A glutamate sat on a strand of the target, a bacterial 8-oxo-dGTP diphosphatase, with valine, leucine and glycine nearby: a negative charge in otherwise nonpolar company. In the starting design, a nanobody reached it with a lysine from its third binding loop, CDR3. The structures described here and the direction of every change in binding came from computation, and none was checked by measurement.

Target sequence: MREVVGAAVVRGGAVLACRRTAPPEAAGRWEFPGGKVESGETPEAALTREVVEELGCTVVVEHWLDGAAAIGGSHRLRVAVVRLDEGEPRPVEHDAVRWLGADQLDEVDWLEPDRPFLAELAEVLRQDRGDRRDR

Starting nanobody sequence: QVQLQESGGGLVQAGGSLRLSCTYSGQDFLYPLMGWFRQAPGKERETVATISSDGRRIQYADAVKGRFTISRDNAKDTVYLEMNSLKPEDTAVYYCASILYVKGIWIVANWGQGTQVTVSS

Structure prediction before any mutation:
Amino acid sequence: MREVVGAAVVRGGAVLACRRTAPPEAAGRWEFPGGKVESGETPEAALTREVVEELGCTVVVEHWLDGAAAIGGSHRLRVAVVRLDEGEPRPVEHDAVRWLGADQLDEVDWLEPDRPFLAELAEVLRQDRGDRRDR
Amino acid sequence: QVQLQESGGGLVQAGGSLRLSCTYSGQDFLYPLMGWFRQAPGKERETVATISSDGRRIQYADAVKGRFTISRDNAKDTVYLEMNSLKPEDTAVYYCASILYVKGIWIVANWGQGTQVTVSS
């Protein structure tokens, strides 16, 4: 089973959503940035590489969301919560980015492969905001 | 769940023609790409043709260009493969597939059960 990974970049109780411009089948719809795990690469290394390539910043993987989405018989999508390390997200091929709080996740049209992760991510976002306020 | 069902396979002599059909059901989202794939005994499954959701972007494997035509009728949730000038090398199980774009790559999301095409010399 080949792995595909997505990065849920979380800051201040919000996650970064990125709007695609291509291909036509995905244009105008939103996703977590990410890509395929290459041969000899860890999932964490693939996430870091993809975020640098797509957003020009570095991230640290905090934890993986519990779900995994099987895609056909060949691939599995995993999504990790990641934190910004260096730099600010600046899209390279995406034409828009938005920071979405837990109650704002349904404000954008997510690509179907990412949708199974949104309920768990909403809880992560609520806890992130609460933890920071408590400290 | 998406369900894909092929029909139209069979035995045909070299130089003959067949038309495959694939009906799909069970999902509410737009199908971005559909395709026909084939697998001969002892070989890996290979792409034959793909067609975009609006029918405007079509790709063929080199081995079938000029002989096969893919089309779709979204009102009937059906994809077709018209196969002409068939050769014994076209003998395979033919699979319909739905294809999603996921994080920079195209992945087959669903496969049909397959339909046998046998071309005799």
């Amino acid at each position: 089973m080949r792995e595909v990974v997505g990065a849920a970049v979380v800051r201040g109780g919000a996650v970064l959503a990125c709007r695609r411009t291509a291909p036509p089948e995905a244009a105008g719809r939103w996703e977590f940035p990410g890509g395929k795990v290459e041969s000899g690469e860890t999932p964490e290394a693939a996430l870091t590489r993809e975020v640098v390539e797509e957003l020009g910043c570095t991230v640290v993987v905090e934890h993986w969301l519990d779900g995994a989405a099987a895609i056909g018989g060949s691939h599995r999508l995993r999504v990790a919560v990641v934190r910004l390390d260096e730099g600010e997200p600046r899209p390279v091929e995406h034409d828009a980015v938005r920071w979405l709080g837990a109650d704002q996740l349904d404000e954008v049209d997510w690509l179907e492969p990412d949708r199974p992760f949104l309920a768990e991510l909403a809880e992560v976002l609520r806890q992130d905001r609460g933890d920071r306020r408590d400290r | 769940q998406v369900q894909l069902q092929e029909s139209g396979g069979g035995l045909v002599q070299a130089g003959g023609s067949l038309r495959l059909s694939c009906t799909y059901s069970g999902q509410d989202f737009l199908y971005p790409l559909m395709g026909w794939f084939r697998q001969a005994p002892g070989k890996e499954r290979e792409t034959v043709a793909t067609i975009s959701s609006d029918g405007r972007r079509i790709q063929y494997a080199d081995a079938v260009k000029g002989r096969f035509t893919i089309s779709r009728d979204n009102a009937k949730d059906t994809v077709y493969l018209e196969m002409n000038s068939l050769k014994p090398e076209d003998t395979a199980v033919y699979y319909c597939a739905s294809i999603l774009y996921v994080k920079g790559i195209w992945i087959v999301a669903n496969w049909g059960q397959g339909t046998q095409v046998t071309v005799s010399s």

Residues are numbered sequentially along each chain, without an antibody numbering scheme. CDR3 supplied most of the starting interface, while CDR1 and CDR2 met the target's Pro24, Glu25 and Glu112. Each mutant was made from the best design so far, called the template, and compared with it.

The first mutant had glycine in place of Leu33, a CDR1 residue that only grazed the target's Glu25. The substitution was predicted to destabilize the complex, and leucine stayed. Glycine kept the faint contact, but the binder's Arg57 lost its salt bridge to Glu25. Removing the side chain may have loosened the support for the surrounding loops.

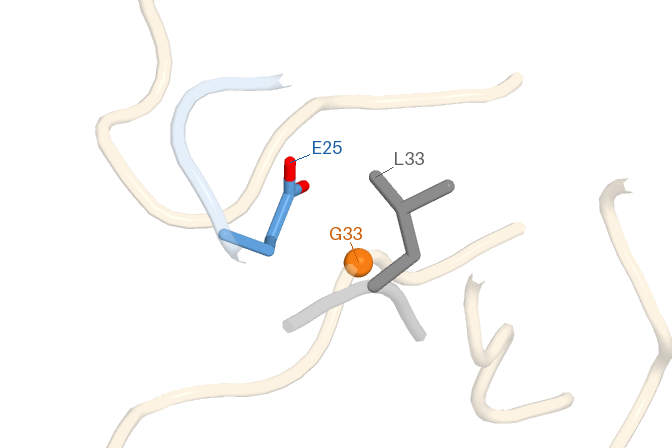
Glycine in place of the binder's Leu33 near Glu25, with the old side chain in gray, the new residue in orange and the target in blue. The close-ups each come from a single predicted structure, whose polar contacts are dashed; the text follows the consensus of the predictions, so the two can differ.

Next came proline in place of Lys103 in CDR3. This was the lysine that reached the strand glutamate, the target's Glu31. It also formed a salt bridge with Asp114, hydrogen-bonded to the backbone of Phe32 and lay against Val4, Gly34 and Leu77. The calculation strongly disfavored the mutant, which was dropped. No reliable bound structure emerged, but proline has neither the reach nor the charge to do the lysine's job, and it may also have bent the loop.

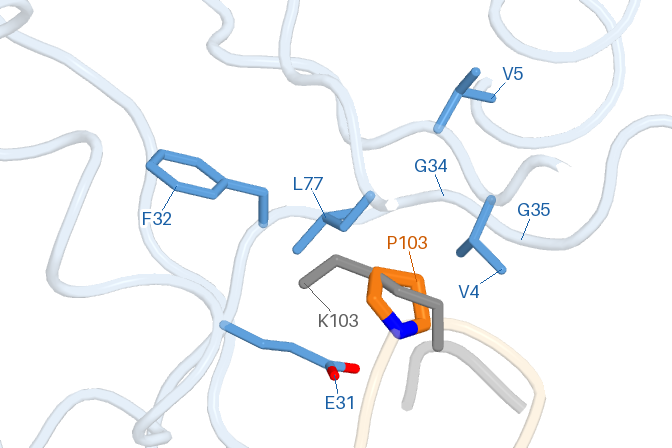
Proline in place of Lys103, among target residues including Val4, Glu31, Phe32, Gly34 and Leu77.

Aspartate was then tried in place of Val108, a CDR3 residue in light contact with the target's Ile71 and Gly72. This was expected to reduce affinity, so valine remained. The aspartate merely brushed Gly72. A carboxylate is costly to pull out of water, and this one apparently found no partner to repay that cost.

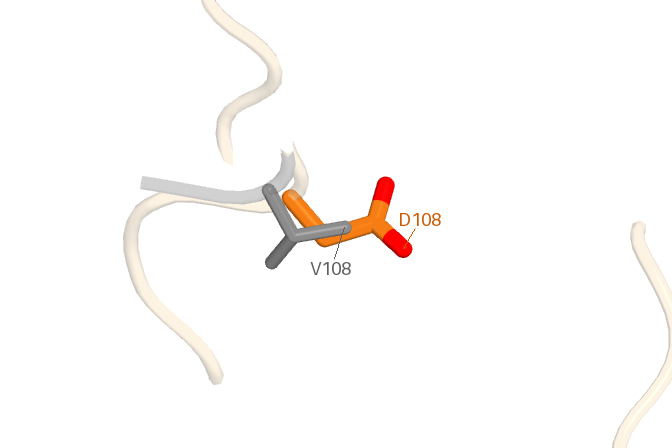
Aspartate in place of Val108, with no target residue close enough to be drawn.

One position earlier, asparagine went in place of Ile107, which had rested against the target's Ile71 and His75. A large destabilization of the complex was predicted, and the template was unchanged. The mutant could not be placed on the target with confidence. The likely cause was the loss of a hydrophobic contact that a small polar amide could not reproduce.

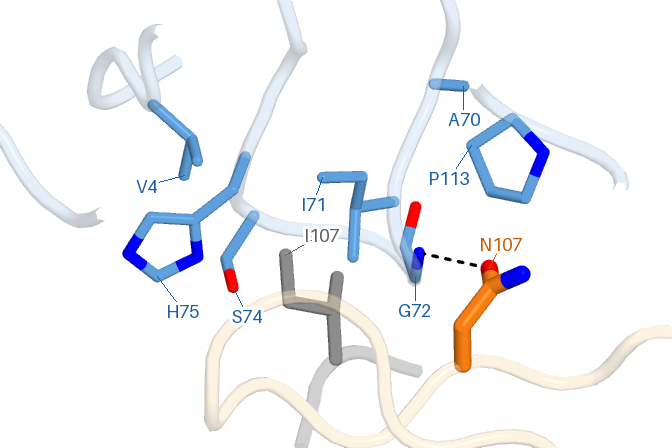
Asparagine in place of Ile107, with target residues including Ile71, Gly72, Ser74 and His75.

Another CDR3 mutant carried glutamate in place of Tyr101. The tyrosine had hydrogen-bonded to the target's Arg20 and packed against both Arg20 and Pro23. Affinity was expected to fall sharply, and the substitution was discarded. Glutamate might seem a natural partner for arginine, but the model gave no trustworthy binding arrangement. Losing the ring probably mattered, and an extra negative charge may have been unwelcome at so acidic a site.

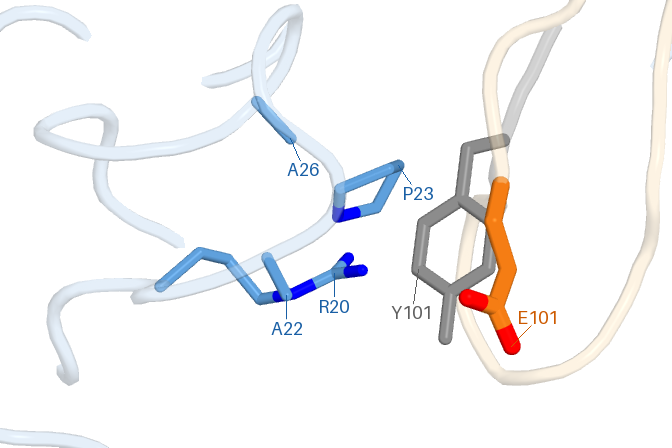
Glutamate in place of Tyr101, beside the target's Arg20, Ala22, Pro23 and Ala26.

Isoleucine in place of Val102 added one carbon to a CDR3 side chain that touched the target's Ile71 and Pro113. The calculation had no clear preference, so the template kept valine. Isoleucine met the same residues, suggesting that this nonpolar patch had room for the extra bulk but little to offer in return.

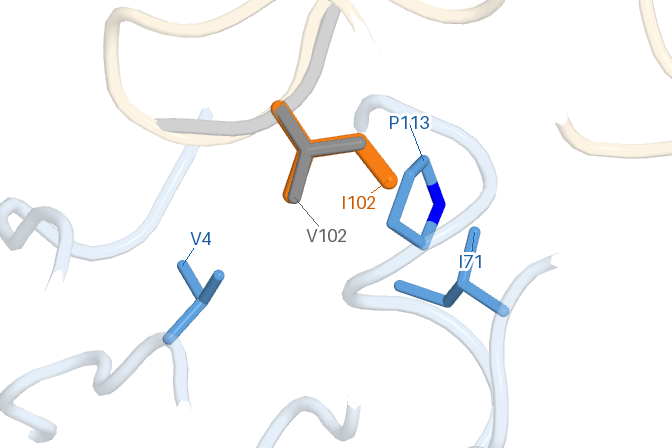
Isoleucine in place of Val102, with the target's Val4, Ile71 and Pro113.

Serine was put in place of Trp106, whose rings extended from CDR3 to Pro23 and Glu25 in a target loop. The mutant was disfavored by the calculation and set aside. Serine made no lasting contact with the target. Elsewhere in the binder, Leu33 settled against Glu25, while Arg57 lost its salbridge partner in that same glutamate. The broad surface of tryptophan was probably what held this part of CDR3 to the target loop.

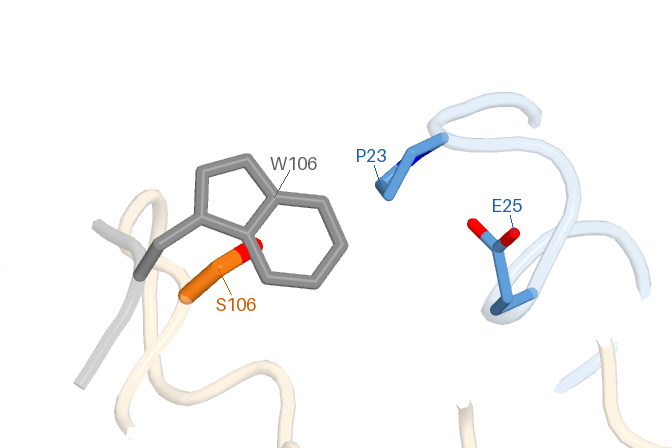
Serine in place of Trp106, next to the target's Pro23 and Glu25.

The following mutant had lysine in place of Gly104, a CDR3 residue with no persistent target contact. It was predicted to stabilize the complex and became the template. The new lysine formed salt bridges with Glu50, Glu53 and Glu54 on a target helix and with Glu93 in a loop, and it also packed against Glu54. Clustered carboxylates attract a positive charge, and the gain most likely came from reaching an acidic patch that glycine had left unused.

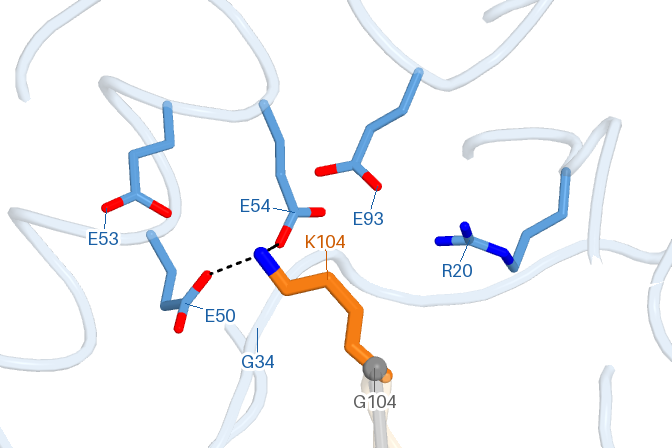
Lysine in place of Gly104, with target residues including Glu50, Glu53, Glu54 and Glu93.

In CDR1, tyrosine went in place of Pro32. This proline had leaned on the target's Glu25 in the starting design, but had no steady contact in the Lys104 template. The substitution was expected to enhance affinity and was carried forward with Lys104. Tyrosine itself only skimmed Glu25. Meanwhile the binder's Tyr31 came to rest on the target's Arg29, and its Asp28 moved near the similarly charged Glu112 of the target. These mixed contacts did not fully explain the gain, though removing proline may have let CDR1 settle differently.

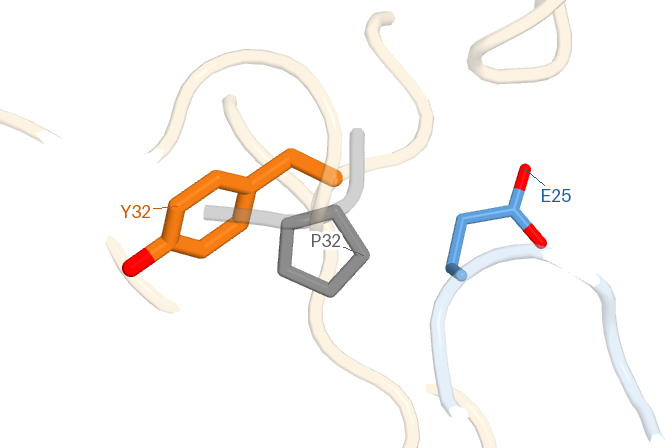
Tyrosine in place of Pro32, near the target's Glu25.

Arginine was then tried in place of the new Tyr32, with its marginal contact to the target's Glu25. Predicted affinity was about the same, and tyrosine stayed. Arginine formed a salt bridge with the target's Glu112, and the binder's Asp28 paired with the target's Arg29 and Arg115, but the binder's Leu100 came away from the target's Pro113. Gains and losses may have cancelled. The tie also fitted the idea that being rid of proline mattered more than which of these residues replaced it.

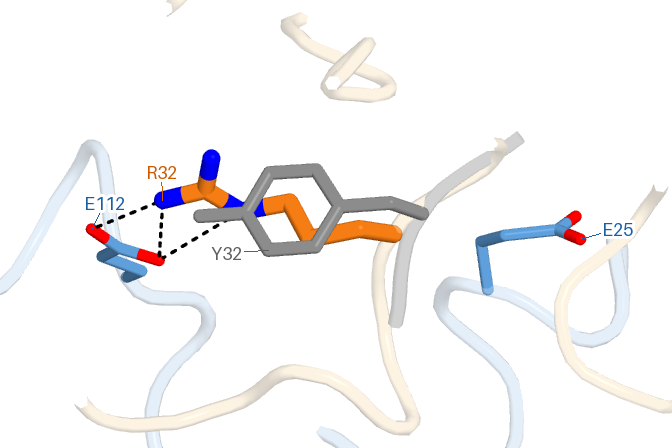
Arginine in place of Tyr32, with the target's Glu25 and Glu112.

Next door, tryptophan went in place of Tyr31, which lay against the target's Arg29. The complex was predicted to be about as stable as before, leaving the template as it was. Tryptophan kept the Arg29 contact and reached the target's Glu112, and the binder's Asp28 no longer sat close to that glutamate. These apparent improvements went unrewarded, perhaps because either ring covered Arg29 adequately.

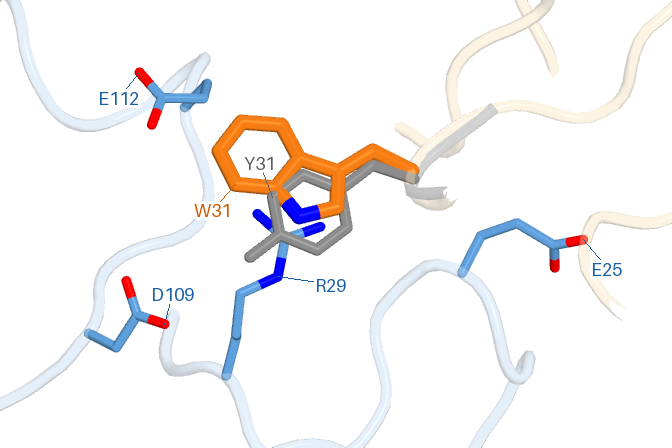
Tryptophan in place of Tyr31, with the target's Glu25, Arg29, Asp109 and Glu112.

Tyrosine in place of Leu33 followed. In this template, the leucine packed against the target's Glu25. The calculation disfavored the substitution, and it was not kept. Tyrosine also packed against Glu25, so the contacts offered no explanation, although the larger ring may have fitted poorly at the base of CDR1.

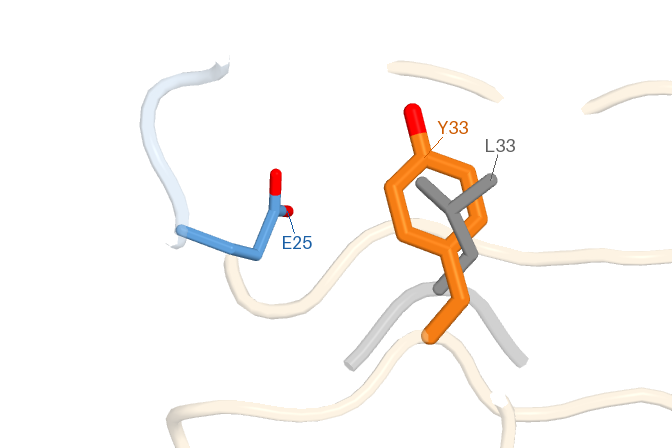
Tyrosine in place of Leu33, beside the target's Glu25.

Back in CDR3, valine was put in place of Tyr101, which now touched the target's Arg20, Pro23 and Ala26 and still hydrogen-bonded to Arg20. The mutant was expected to reduce affinity, so tyrosine was retained. Valine held on to Pro23 alone. New contacts from the binder's Asp54 to the target's Pro24, and from its Ile105 to the target's Val4, evidently did not compensate. As with glutamate, the result pointed to a need for tyrosine's ring, its hydroxyl or both.

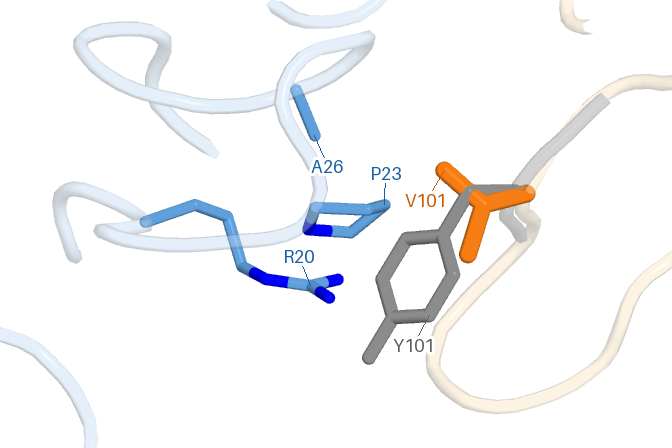
Valine in place of Tyr101, with the target's Arg20, Pro23 and Ala26.

Arginine in place of Lys104 exchanged one positive side chain for another. In the current template, the lysine formed salt bridges with the target's Glu50, Glu53 and Glu54. The calculation rated the two about equally, and lysine remained. Arginine kept those partners and added Glu93, while the binder's Asp54 met the target's Pro24. A positive charge on a long side chain seemed to be the main requirement, and either residue supplied it.

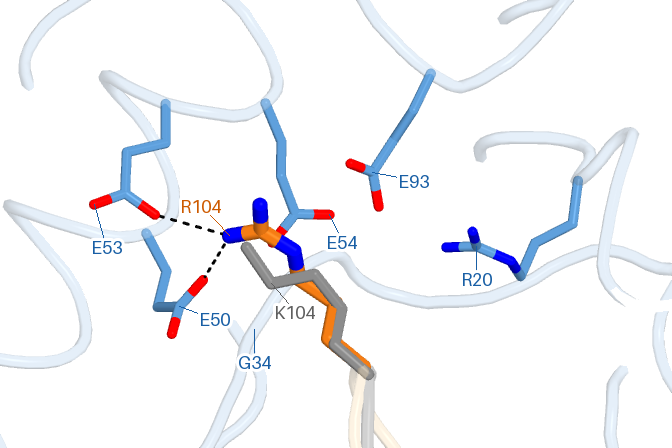
Arginine in place of Lys104, with target residues including Glu50, Glu53, Glu54 and Glu93.

Asparagine in place of Leu33 set a polar residue of similar size where leucine had pressed on the target's Glu25. It was predicted to destabilize the complex and was dropped. Asparagine still lay against Glu25, so the cause was not visible in the contacts and may have involved packing within the nanobody.

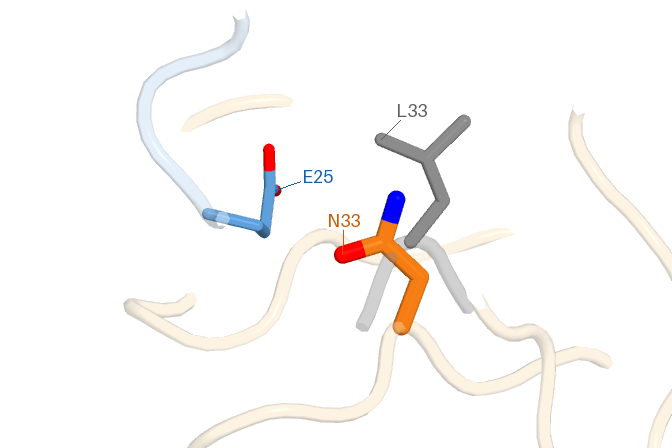
Asparagine in place of Leu33, next to the target's Glu25.

Threonine was also tried in place of Leu33, again changing the side chain resting on the target's Glu25. Expected affinity hardly moved, and the template kept leucine. Threonine hydrogen-bonded to Glu25 through both backbone and side chain, while the binder's Ser53 lost a hydrogen bond to that glutamate. The new bonds, which glycine, tyrosine and asparagine had not made, may have just offset that loss and the removal of leucine.

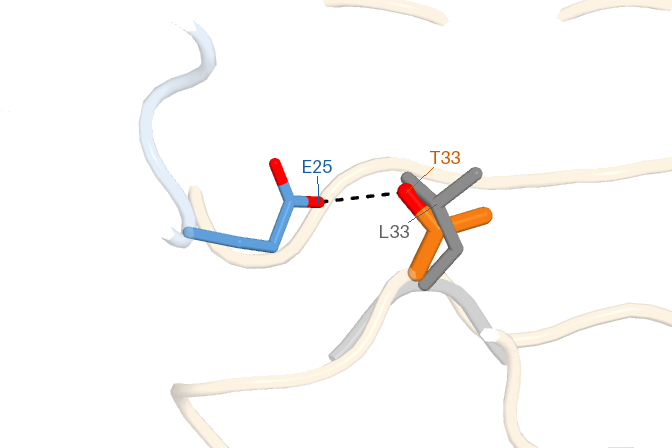
Threonine in place of Leu33, near the target's Glu25.

The best design overall carried two substitutions, lysine in place of Gly104 and tyrosine in place of Pro32. The calculation strongly favored it over the starting nanobody, and its interface was modelled with confidence.

Final nanobody sequence: QVQLQESGGGLVQAGGSLRLSCTYSGQDFLYYLMGWFRQAPGKERETVATISSDGRRIQYADAVKGRFTISRDNAKDTVYLEMNSLKPEDTAVYYCASILYVKKIWIVANWGQGTQVTVSS

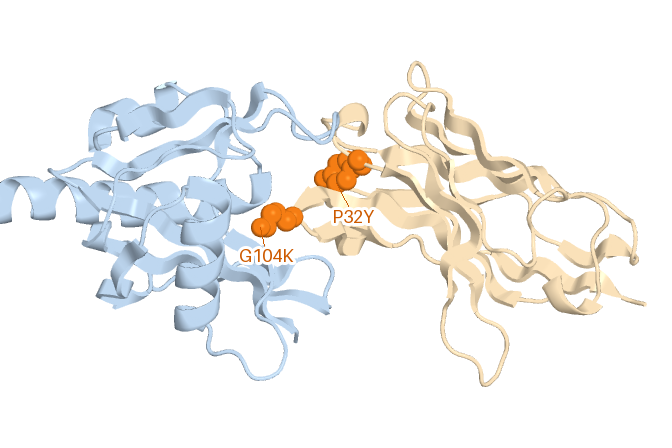
The whole final complex, with the target in pale blue, the binder in pale orange and the side chains that differ from the start as orange spheres.

Against this target, the predictions favored a CDR3 that delivered long, positive side chains to acidic residues: lysine at binder position 103 for the target's Glu31 and Asp114, and lysine or arginine at 104 for Glu50, Glu53 and Glu54. Around those charges they favored aromatic and aliphatic packing. The binder's Tyr101 covered the target's Arg20 and Pro23, its Trp106 lay on Pro23 and Glu25, and its Ile107 met Ile71 and His75. Either valine or isoleucine served at 102, facing Ile71 and Pro113.

CDR1 allowed more choice, with the calculation accepting tyrosine or tryptophan at 31, tyrosine or arginine rather than proline at 32, and leucine or threonine at 33. Extra salt bridges or hydrogen bonds in that loop did not by themselves enhance predicted affinity. The substitutions most clearly to avoid were proline at 103, asparagine at 107 and glutamate at 101. The predictions also weighed against shrinking the aromatic residues at 101 and 106, placing aspartate at 108, or using glycine, tyrosine or asparagine at 33.